Engineer: The target is a YolD-like family protein from Virgibacillus, possibly a single domain of it.

Its sequence is: MQDRGTIKWTASTMMMPEQTAMLKKYFAETEHKEKPILDEQQLADINMKLQCALHNDLTVKVKHFKNHDYYHVKGKLKMINSKRCTLQLNDADHTEIAFENLLDVTVL

The starting binder is an antibody Fv: VH: QVQLVQSGAEVKKPGASVKVSCETSGYKLLFFLISWVRQAPGHGLEWMGWIFIYDGVTNYAQKLQGRVTMTTDTSTSTAYMELRSLRSDDTAVYYCARSLSPKTPLYYWGQGTLVTVSS VL: DIQMTQSPSSVSASVGDRVTITCRASQGISNYLAWFQHKPGKAPKLLIYAASTLRSGVPSRFSGSGSGTDFTLTISSLQPEDFATYYCQQYYSSSYTFGQGTRLEIK

The predicted pose of the binder on its target:
Amino acid sequence: MQDRGTIKWTASTMMMPEQTAMLKKYFAETEHKEKPILDEQQLADINMKLQCALHNDLTVKVKHFKNHDYYHVKGKLKMINSKRCTLQLNDADHTEIAFENLLDVTVL
Amino acid sequence: QVQLVQSGAEVKKPGASVKVSCETSGYKLLFFLISWVRQAPGHGLEWMGWIFIYDGVTNYAQKLQGRVTMTTDTSTSTAYMELRSLRSDDTAVYYCARSLSPKTPLYYWGQGTLVTVSS
Amino acid sequence: DIQMTQSPSSVSASVGDRVTITCRASQGISNYLAWFQHKPGKAPKLLIYAASTLRSGVPSRFSGSGSGTDFTLTISSLQPEDFATYYCQQYYSSSYTFGQGTRLEIK
Repeated sequence: MQDRGTIKWTASTMMMPEQTAMLKKYFAETEHKEKPILDEQQLADINMKLQCALHNDLTVKVKHFKNHDYYHVKGKLKMINSKRCTLQLNDADHTEIAFENLLDVTVL
Repeated sequence: QVQLVQSGAEVKKPGASVKVSCETSGYKLLFFLISWVRQAPGHGLEWMGWIFIYDGVTNYAQKLQGRVTMTTDTSTSTAYMELRSLRSDDTAVYYCARSLSPKTPLYYWGQGTLVTVSS
Repeated sequence: DIQMTQSPSSVSASVGDRVTITCRASQGISNYLAWFQHKPGKAPKLLIYAASTLRSGVPSRFSGSGSGTDFTLTISSLQPEDFATYYCQQYYSSSYTFGQGTRLEIK
């Protein structure tokens, strides 16, 4: 008889802090994405879309690599910083993306 | 289908200047770099600098600072490299080469321009 | 500036041989390394980028490997048209640099 027989050994109940840290590191590492290597056609396509969006003041959706993962941000292009080699968007967070981390651009 | 066409060979005297052109065709892209690379006889490839076509921002090789100027004419999609105060060891074939953005390789090369500096 | 050192300076080899050329960077450059083939009278030709990615149209006998500071170019079965000078080039920093070159001569 055991109305508490189901309180489990649950992971949270039985785990020491160092075991929990180990599991978090393991899951983070298994979810890491690799930075893809873009070919010359993909890079040319990105450049053409950025040029089009900048000249016509269009909204873009930008896929970029950050912290071992892929992110998307949407906004109009605020500026190109040639010295820093970055793209700045006019989104809520004023996102700045290095050219080397651009993965795709979609004109909306 | 990107093509880079350079101006013709030049013969110069020491102390003169030379200006080599590099016209690009294909897309009218604004977000690419034109690098200039030279090779003196018996020597390897030497990167001279690049220019970002979008706004004309340049980055020159340290040893050429003060003697080189790179410019663009975006209406004609043409890049220029001017080397001043020429010396005999500036005799080389000068190439333009294009990358699609910073931290990408030099995919496309012009045919080269021989510059001979002799007295 | 990031200095690129190639080894050997020259190689004599026969058709069919396997040839390996090395390139070492003075600091880590991740995989931002390209290999070029340069023949007299012609523009340099990009063979490999991102250390190991073969450019479209380049024969599969060419391969690249390495990351960080140490990189290799391998020609698995040398052909007569492979006689050339080979250069590594880093594009990690904004100031690109080339190795000094490796001249490949056919015996």

Where does it sit on the target?

Analyst: Mainly along the helical stretch from Glu40 to Leu54, and against Ile80 to Cys85, Phe99, Glu100 and the loop around Ile37. Target residues have no prefix, while H: and L: mark the binder's heavy and light chains, each numbered sequentially. All structures and outcomes here come from computation, not experiment.

Engineer: In the model, does combining H:Phe31→Leu, H:Asp55→Leu, H:Leu100→Ile and L:Arg55→Asn tighten or loosen the complex?

Analyst: It loosens the modelled complex greatly. In the parent sequence, meaning the best design so far, H:Phe31 lies against Asn47, Leu50, Gln51, Leu54 and Ile80, and H:Leu100 against Glu40, Leu43 and Ala44. H:Asp55 hydrogen-bonds to Ser82, and L:Arg55 forms a salt bridge with Glu40. The mutant cannot be placed reliably, so its contacts offer no explanation.

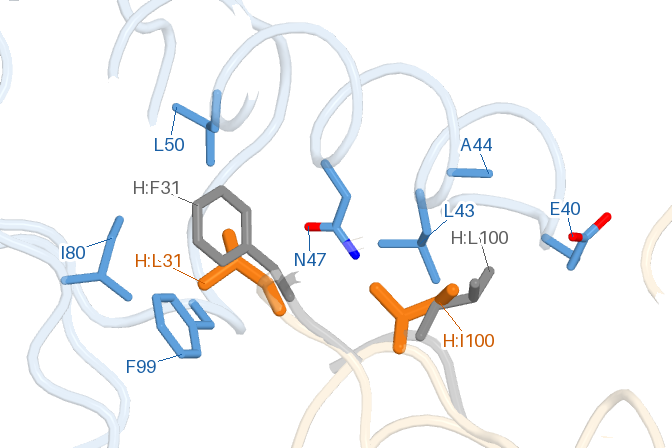
H:Phe31→Leu and H:Leu100→Ile, with old side chains gray, new ones orange and target residues, including Leu43, Asn47 and Leu50, blue. Each close-up shows one of several predicted models, with close polar atoms joined by dashes; a bond that most other predictions lack is treated as absent in the text.

Engineer: Is a mutant with H:Leu30→Tyr, L:Asn31→Gln, L:Tyr32→Trp and L:Arg55→Lys expected to keep, gain or lose binding?

Analyst: It is expected to lose binding. H:Tyr30 keeps the Gln51 contacts and adds Leu54, L:Lys55 still pairs with Glu40, and L:Gln31 only grazes Ile37, as before. L:Trp32 loses the tyrosine's hydrogen bond to Lys35, which may contribute, though the effects cannot be separated.

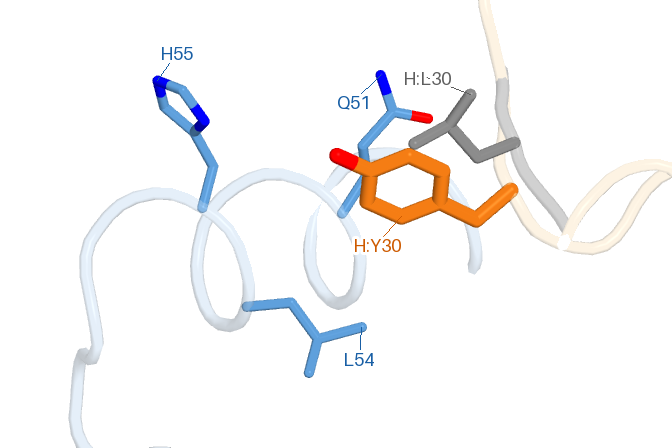
H:Leu30→Tyr beside target Gln51, Leu54 and His55.

Engineer: Rate H:Leu29→Phe as positive, negative or null for affinity.

Analyst: Null, by prediction. The leucine in CDR-H1 touches Asn47 and Met48. Phenylalanine keeps only Met48, and H:Phe31 slips off Leu54. The larger ring seems to offer no advantage, and the parent sequence stays.

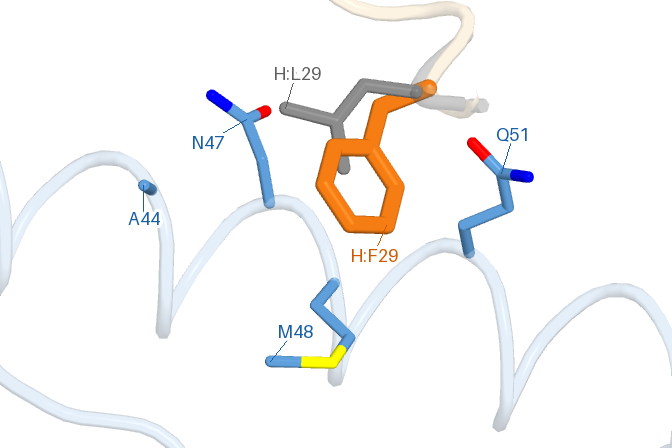
H:Leu29→Phe near target Asn47 and Met48.

Engineer: Is H:Leu100→Ile alone harmful or helpful?

Analyst: Helpful, the model suggests, and it enters the parent sequence. Either side chain at this CDR-H3 position rests on Glu40, Leu43 and Ala44, with a backbone hydrogen bond to Asn47. The contacts don't explain the gain, though isoleucine branches nearer the backbone and might steady the loop.

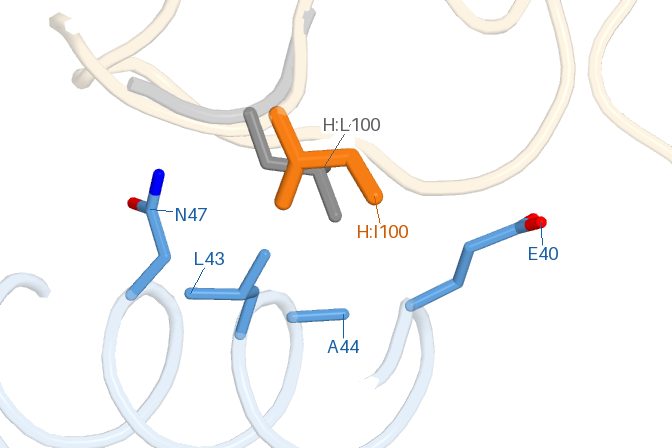
H:Leu100→Ile with target Glu40, Leu43, Ala44 and Asn47.

Engineer: Does H:Lys103→Ile tighten or loosen the modelled complex?

Analyst: It loosens it in the model. This CDR-H3 lysine forms a salt bridge with Glu100, whereas isoleucine touches Phe99 and Glu100 without pairing the charge. H:Tyr27 gains Ala44, but H:Phe52 leaves Ile80, and the hydrogen bonds from H:Lys28 to Gln51 and L:Tyr32 to Lys35 disappear. The new packing apparently cannot cover those losses here.

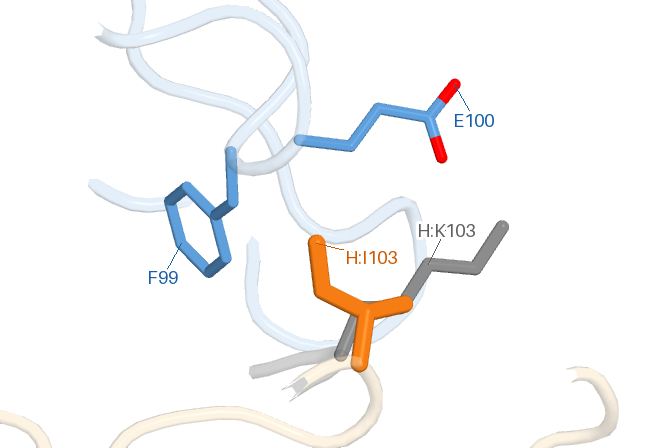
H:Lys103→Ile beside target Phe99 and Glu100.

Engineer: Should I expect H:Tyr108→Lys with L:Tyr49→Lys to keep, gain or lose binding?

Analyst: Expect it to lose binding. H:Tyr108 hydrogen-bonds to Glu40, while its replacement finds no lasting partner. In the light framework, L:Lys49 trades packing on Ile37 for a hydrogen bond to the Leu38 backbone. H:Leu29 also loses Asn47. Placing a positive charge near a glutamate evidently does not guarantee a salt bridge.

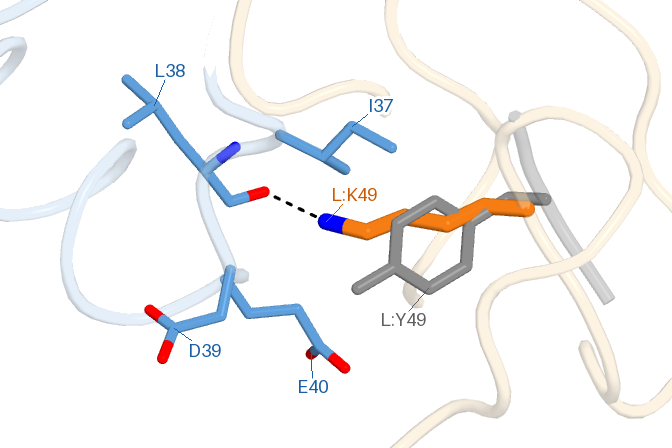
L:Tyr49→Lys near target Ile37, Leu38 and Asp39.

Engineer: How do you rate H:Leu30→Phe with H:Phe32→Ile for affinity: positive, negative or null?

Analyst: Positive, as computed, and both are carried forward. H:Phe30 lies against Gln51 and keeps the backbone hydrogen bond to it, just as leucine does. H:Ile32, like the phenylalanine, merely brushes Asn47. These contacts reveal neither the reason nor which replacement matters.

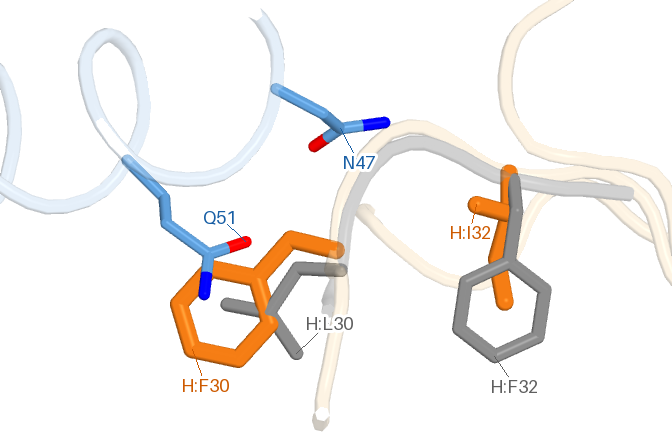
H:Leu30→Phe and H:Phe32→Ile with target Asn47 and Gln51.

Engineer: On this parent sequence, is H:Lys103→Ile harmful or helpful?

Analyst: Very harmful, according to the prediction. Isoleucine still touches Glu100, but the salt bridge is gone. CDR-H1 contacts also shift: H:Phe30 gains Leu54, Ile80 and a backbone hydrogen bond to Asn47, while H:Phe31 loses Gln51 and Leu54. H:Phe52 leaves Ile80 too, so the cost may extend beyond the missing charge.

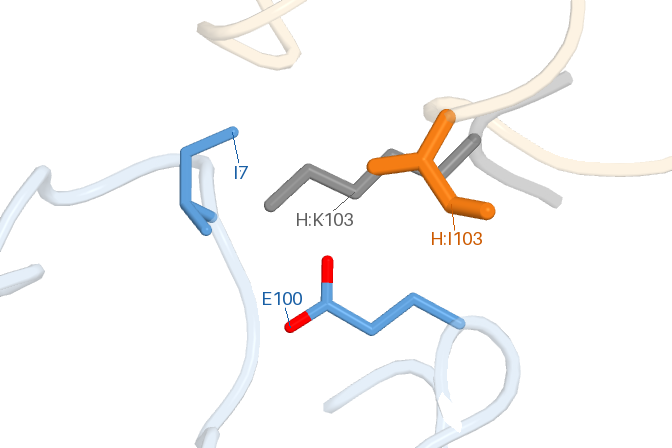
H:Lys103→Ile with target Ile7 and Glu100.

Engineer: Do H:Phe30→Leu, H:Ser101→Ile, H:Lys103→Ile and L:Tyr32→Lys together tighten or loosen the modelled complex?

Analyst: They tighten it in the model, and this mutant becomes the parent sequence. H:Ser101 hardly reaches Leu43 and Asn47, whereas isoleucine settles against both and against Phe99. H:Ile103 gives up the salt bridge but touches Glu100 and Cys85, and H:Leu33, H:Trp50 and H:Phe52 also close around Cys85. The restored H:Leu30 keeps its Gln51 contacts.

Against that, H:Thr104 leaves Leu43, and L:Lys32 exchanges hydrogen bonds to Lys35 and Glu100 for a like charge near Lys35. Broader hydrophobic packing plausibly outweighs these costs, though no single replacement can take the credit. A replacement that hurts alone can still belong to a better combination.

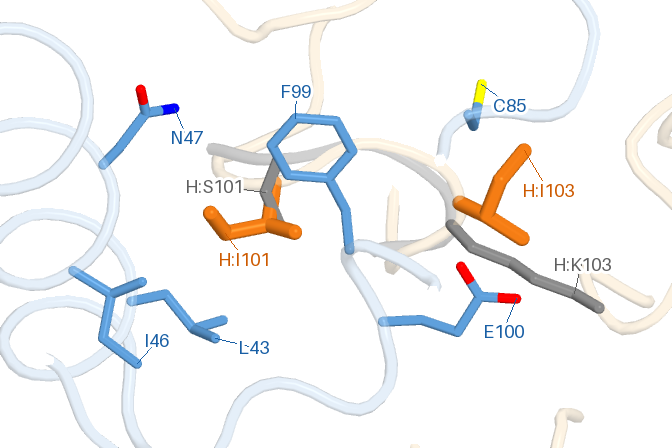
H:Ser101→Ile and H:Lys103→Ile among target Leu43, Cys85, Phe99 and Glu100.

Engineer: Is binding expected to hold, rise or fall with H:Leu29→Arg, H:Leu30→Phe, H:Phe31→Trp and H:Leu33→Asp?

Analyst: It is expected to fall. H:Arg29 gives up Asn47 and Met48. H:Phe30 adds Leu54 but loses its backbone bond to Gln51. H:Trp31 reaches Leu87 but loses Asn47, Gln51 and Leu54. H:Asp33 leaves Cys85, as do H:Trp50, H:Phe52 and H:Pro102. Charges probably suit these packing positions poorly, and tryptophan may be too bulky.

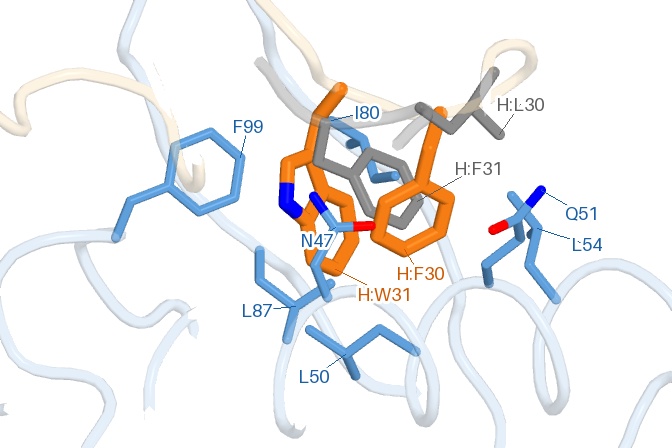
H:Phe31→Trp and H:Leu30→Phe near target Leu50, Gln51, Leu54 and Ile80.

Engineer: Rate H:Leu29→Asn, H:Ile32→Pro, H:Tyr54→Glu and L:Arg55→Lys together as positive, negative or null for affinity.

Analyst: Strongly negative, by prediction. H:Asn29 swaps packing on Asn47 and Met48 for a backbone bond to Gln51, while H:Lys28 loses its own. H:Pro32 makes no lasting contact, and H:Phe31 detaches from Asn47, perhaps because proline distorts the loop. H:Glu54 abandons the hydrophobic Leu54 and Ile80, and L:Lys55 fails to keep the Glu40 salt bridge here.

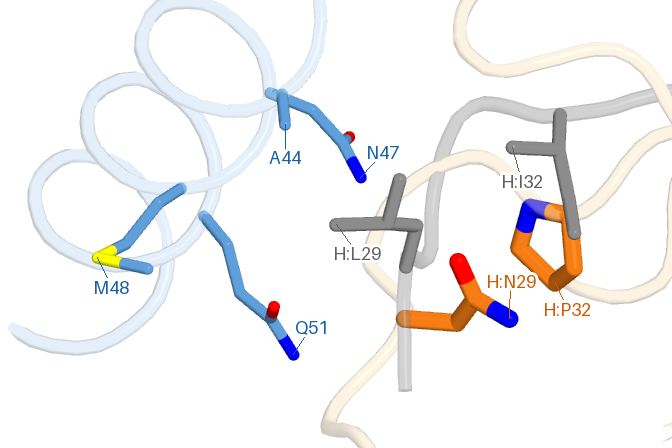
H:Leu29→Asn and H:Ile32→Pro beside target Asn47, Met48 and Gln51.

Engineer: Is H:Phe52→Tyr with H:Tyr107→His harmful or helpful?

Analyst: Very harmful, as modelled. H:Phe52 in CDR-H2 nestles among Ile80, Ser82, Cys85 and Phe99, but tyrosine retains only Ser82. H:His107 keeps Glu40 and loses Leu43. Although H:Leu29 gains Gln51, H:Leu33, H:Trp50 and H:Pro102 all leave Cys85. The added hydroxyl may fit this largely nonpolar patch badly, but the histidine could share the blame.

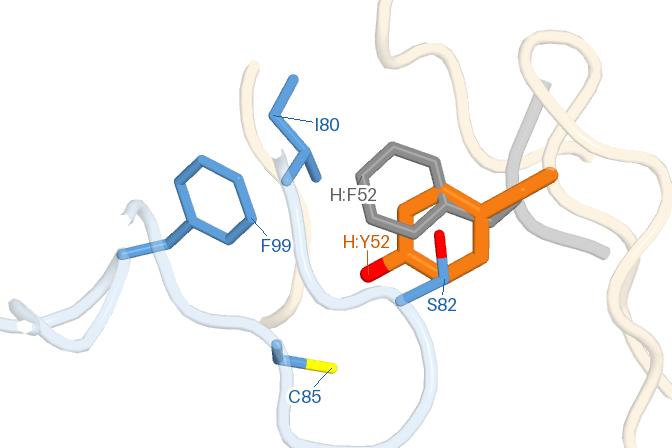
H:Phe52→Tyr among target Ile80, Ser82, Cys85 and Phe99.

Engineer: In the model, does H:Phe31→Gly tighten or loosen the complex?

Analyst: It loosens the modelled complex greatly. Phenylalanine spans Asn47, Leu50, Gln51, Leu54, Ile80 and Phe99, with a backbone bond to Asn47, while glycine only skims Ile80. H:Leu30 takes over that bond and reaches Leu54 and Ile80, but drops its bond to Gln51. H:Leu33 and H:Phe52 lose Cys85. The ring appears to be an anchor that its neighbour cannot replace.

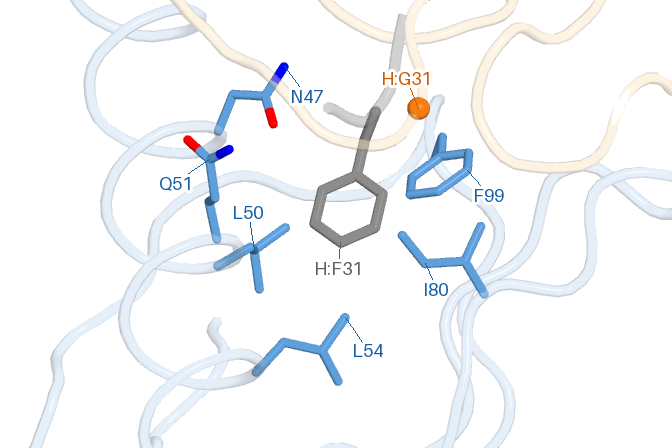
H:Phe31→Gly with target Asn47, Leu50, Leu54, Ile80 and Phe99.

Engineer: Is the H:Tyr27→Met mutant expected to keep, gain or lose binding?

Analyst: It is expected to keep it at about the same level, so the parent sequence stands. This CDR-H1 tyrosine has no stable contact in the current parent, while methionine reaches Ala44 and Met48. Extra contact does not necessarily improve a design.

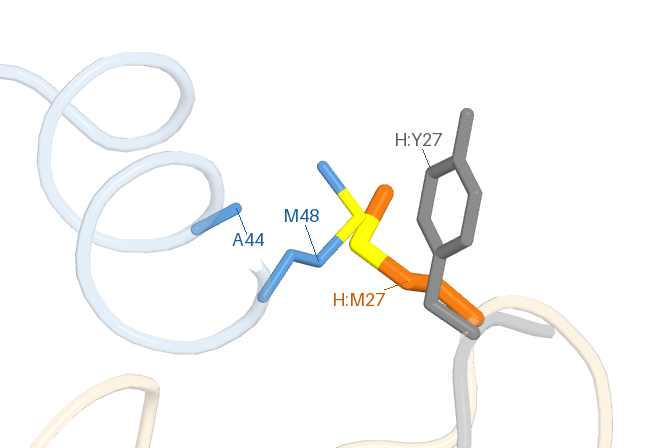
H:Tyr27→Met near target Ala44 and Met48.

Engineer: Is L:Tyr49→Met positive, negative or null for affinity?

Analyst: Null, as computed, and it is not adopted. Tyrosine leans on Ile37, whereas methionine holds no contact, which suggests this packing is dispensable here.

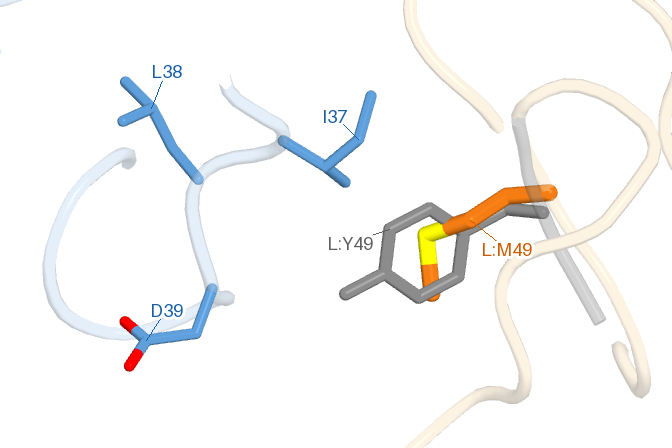
L:Tyr49→Met beside target Ile37, Leu38 and Asp39.

Engineer: Is H:Tyr54→Phe harmful or helpful?

Analyst: Neither, the model suggests, so tyrosine stays. Both rings at this CDR-H2 position cover Leu54 and Ile80, so the hydroxyl seems to add little.

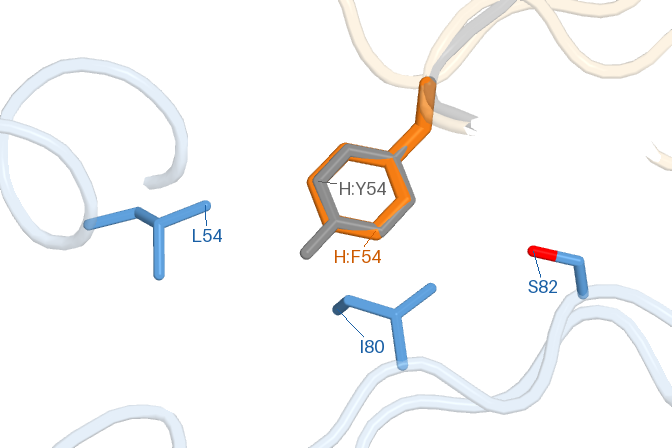
H:Tyr54→Phe with target Leu54, Ile80 and Ser82.

Engineer: Do H:Leu29→Phe, H:Ile53→Leu, H:Val57→Asp and H:Pro102→Thr tighten or loosen the modelled complex?

Analyst: They loosen it in the model. H:Phe29 keeps Asn47 and Met48, and H:Leu53, like isoleucine, has no lasting contact. H:Asp57 retains valine's packing while adding a hydrogen bond to Ser82 and a salt bridge with Lys83. However, H:Thr102 keeps only Phe99, leaving Cys85 along with H:Leu33 and H:Trp50, and H:Phe31 loses Gln51. The lost packing may outweigh the polar gains.

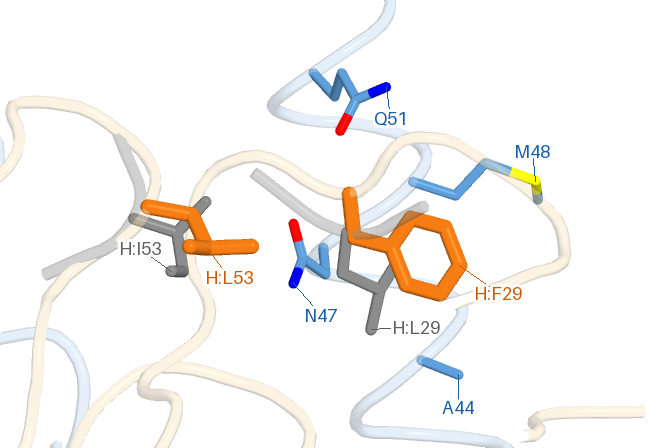
H:Leu29→Phe and H:Ile53→Leu with target Ala44, Asn47, Met48 and Gln51.

Engineer: Which design comes out best overall?

Analyst: The one carrying H:Phe32→Ile, H:Leu100→Ile, H:Ser101→Ile, H:Lys103→Ile and L:Tyr32→Lys. It is predicted to bind far better than the start, with a confidently modelled interface.

Its sequence is: VH: QVQLVQSGAEVKKPGASVKVSCETSGYKLLFILISWVRQAPGHGLEWMGWIFIYDGVTNYAQKLQGRVTMTTDTSTSTAYMELRSLRSDDTAVYYCARSIIPITPLYYWGQGTLVTVSS VL: DIQMTQSPSSVSASVGDRVTITCRASQGISNKLAWFQHKPGKAPKLLIYAASTLRSGVPSRFSGSGSGTDFTLTISSLQPEDFATYYCQQYYSSSYTFGQGTRLEIK

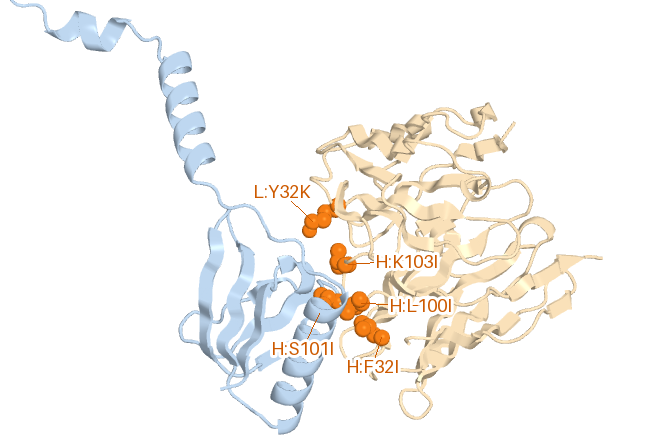
The whole final complex, with the target pale blue, the binder pale orange and side chains that differ from the start as orange spheres.

Engineer: What does this target want from a binder?

Analyst: The predictions favor broad hydrophobic packing. H:Phe31 has the clearest support, linking the helix around Leu50 to Ile80 and Phe99. Alongside it, they favor phenylalanine at H:52, either tyrosine or phenylalanine at H:54, and a nonpolar residue at H:29. In CDR-H3 they favor isoleucine at H:100 and, as part of a combination, at H:101 and H:103, with H:Leu33, H:Trp50 and H:Pro102 gathered around Cys85. The best design also keeps backbone hydrogen bonds to Asn47 and Gln51, and pairs H:Tyr108 and L:Arg55 with Glu40. H:27 and L:49 tolerate methionine.

The predictions disfavor removing the H:Phe31 ring, or making H:Lys103→Ile on its own. Less certainly, since these replacements come in groups, they disfavor charges at H:29, H:33 and H:54, proline at H:32, a hydroxyl at H:52, and giving up packing around Cys85, even in return for a salt bridge.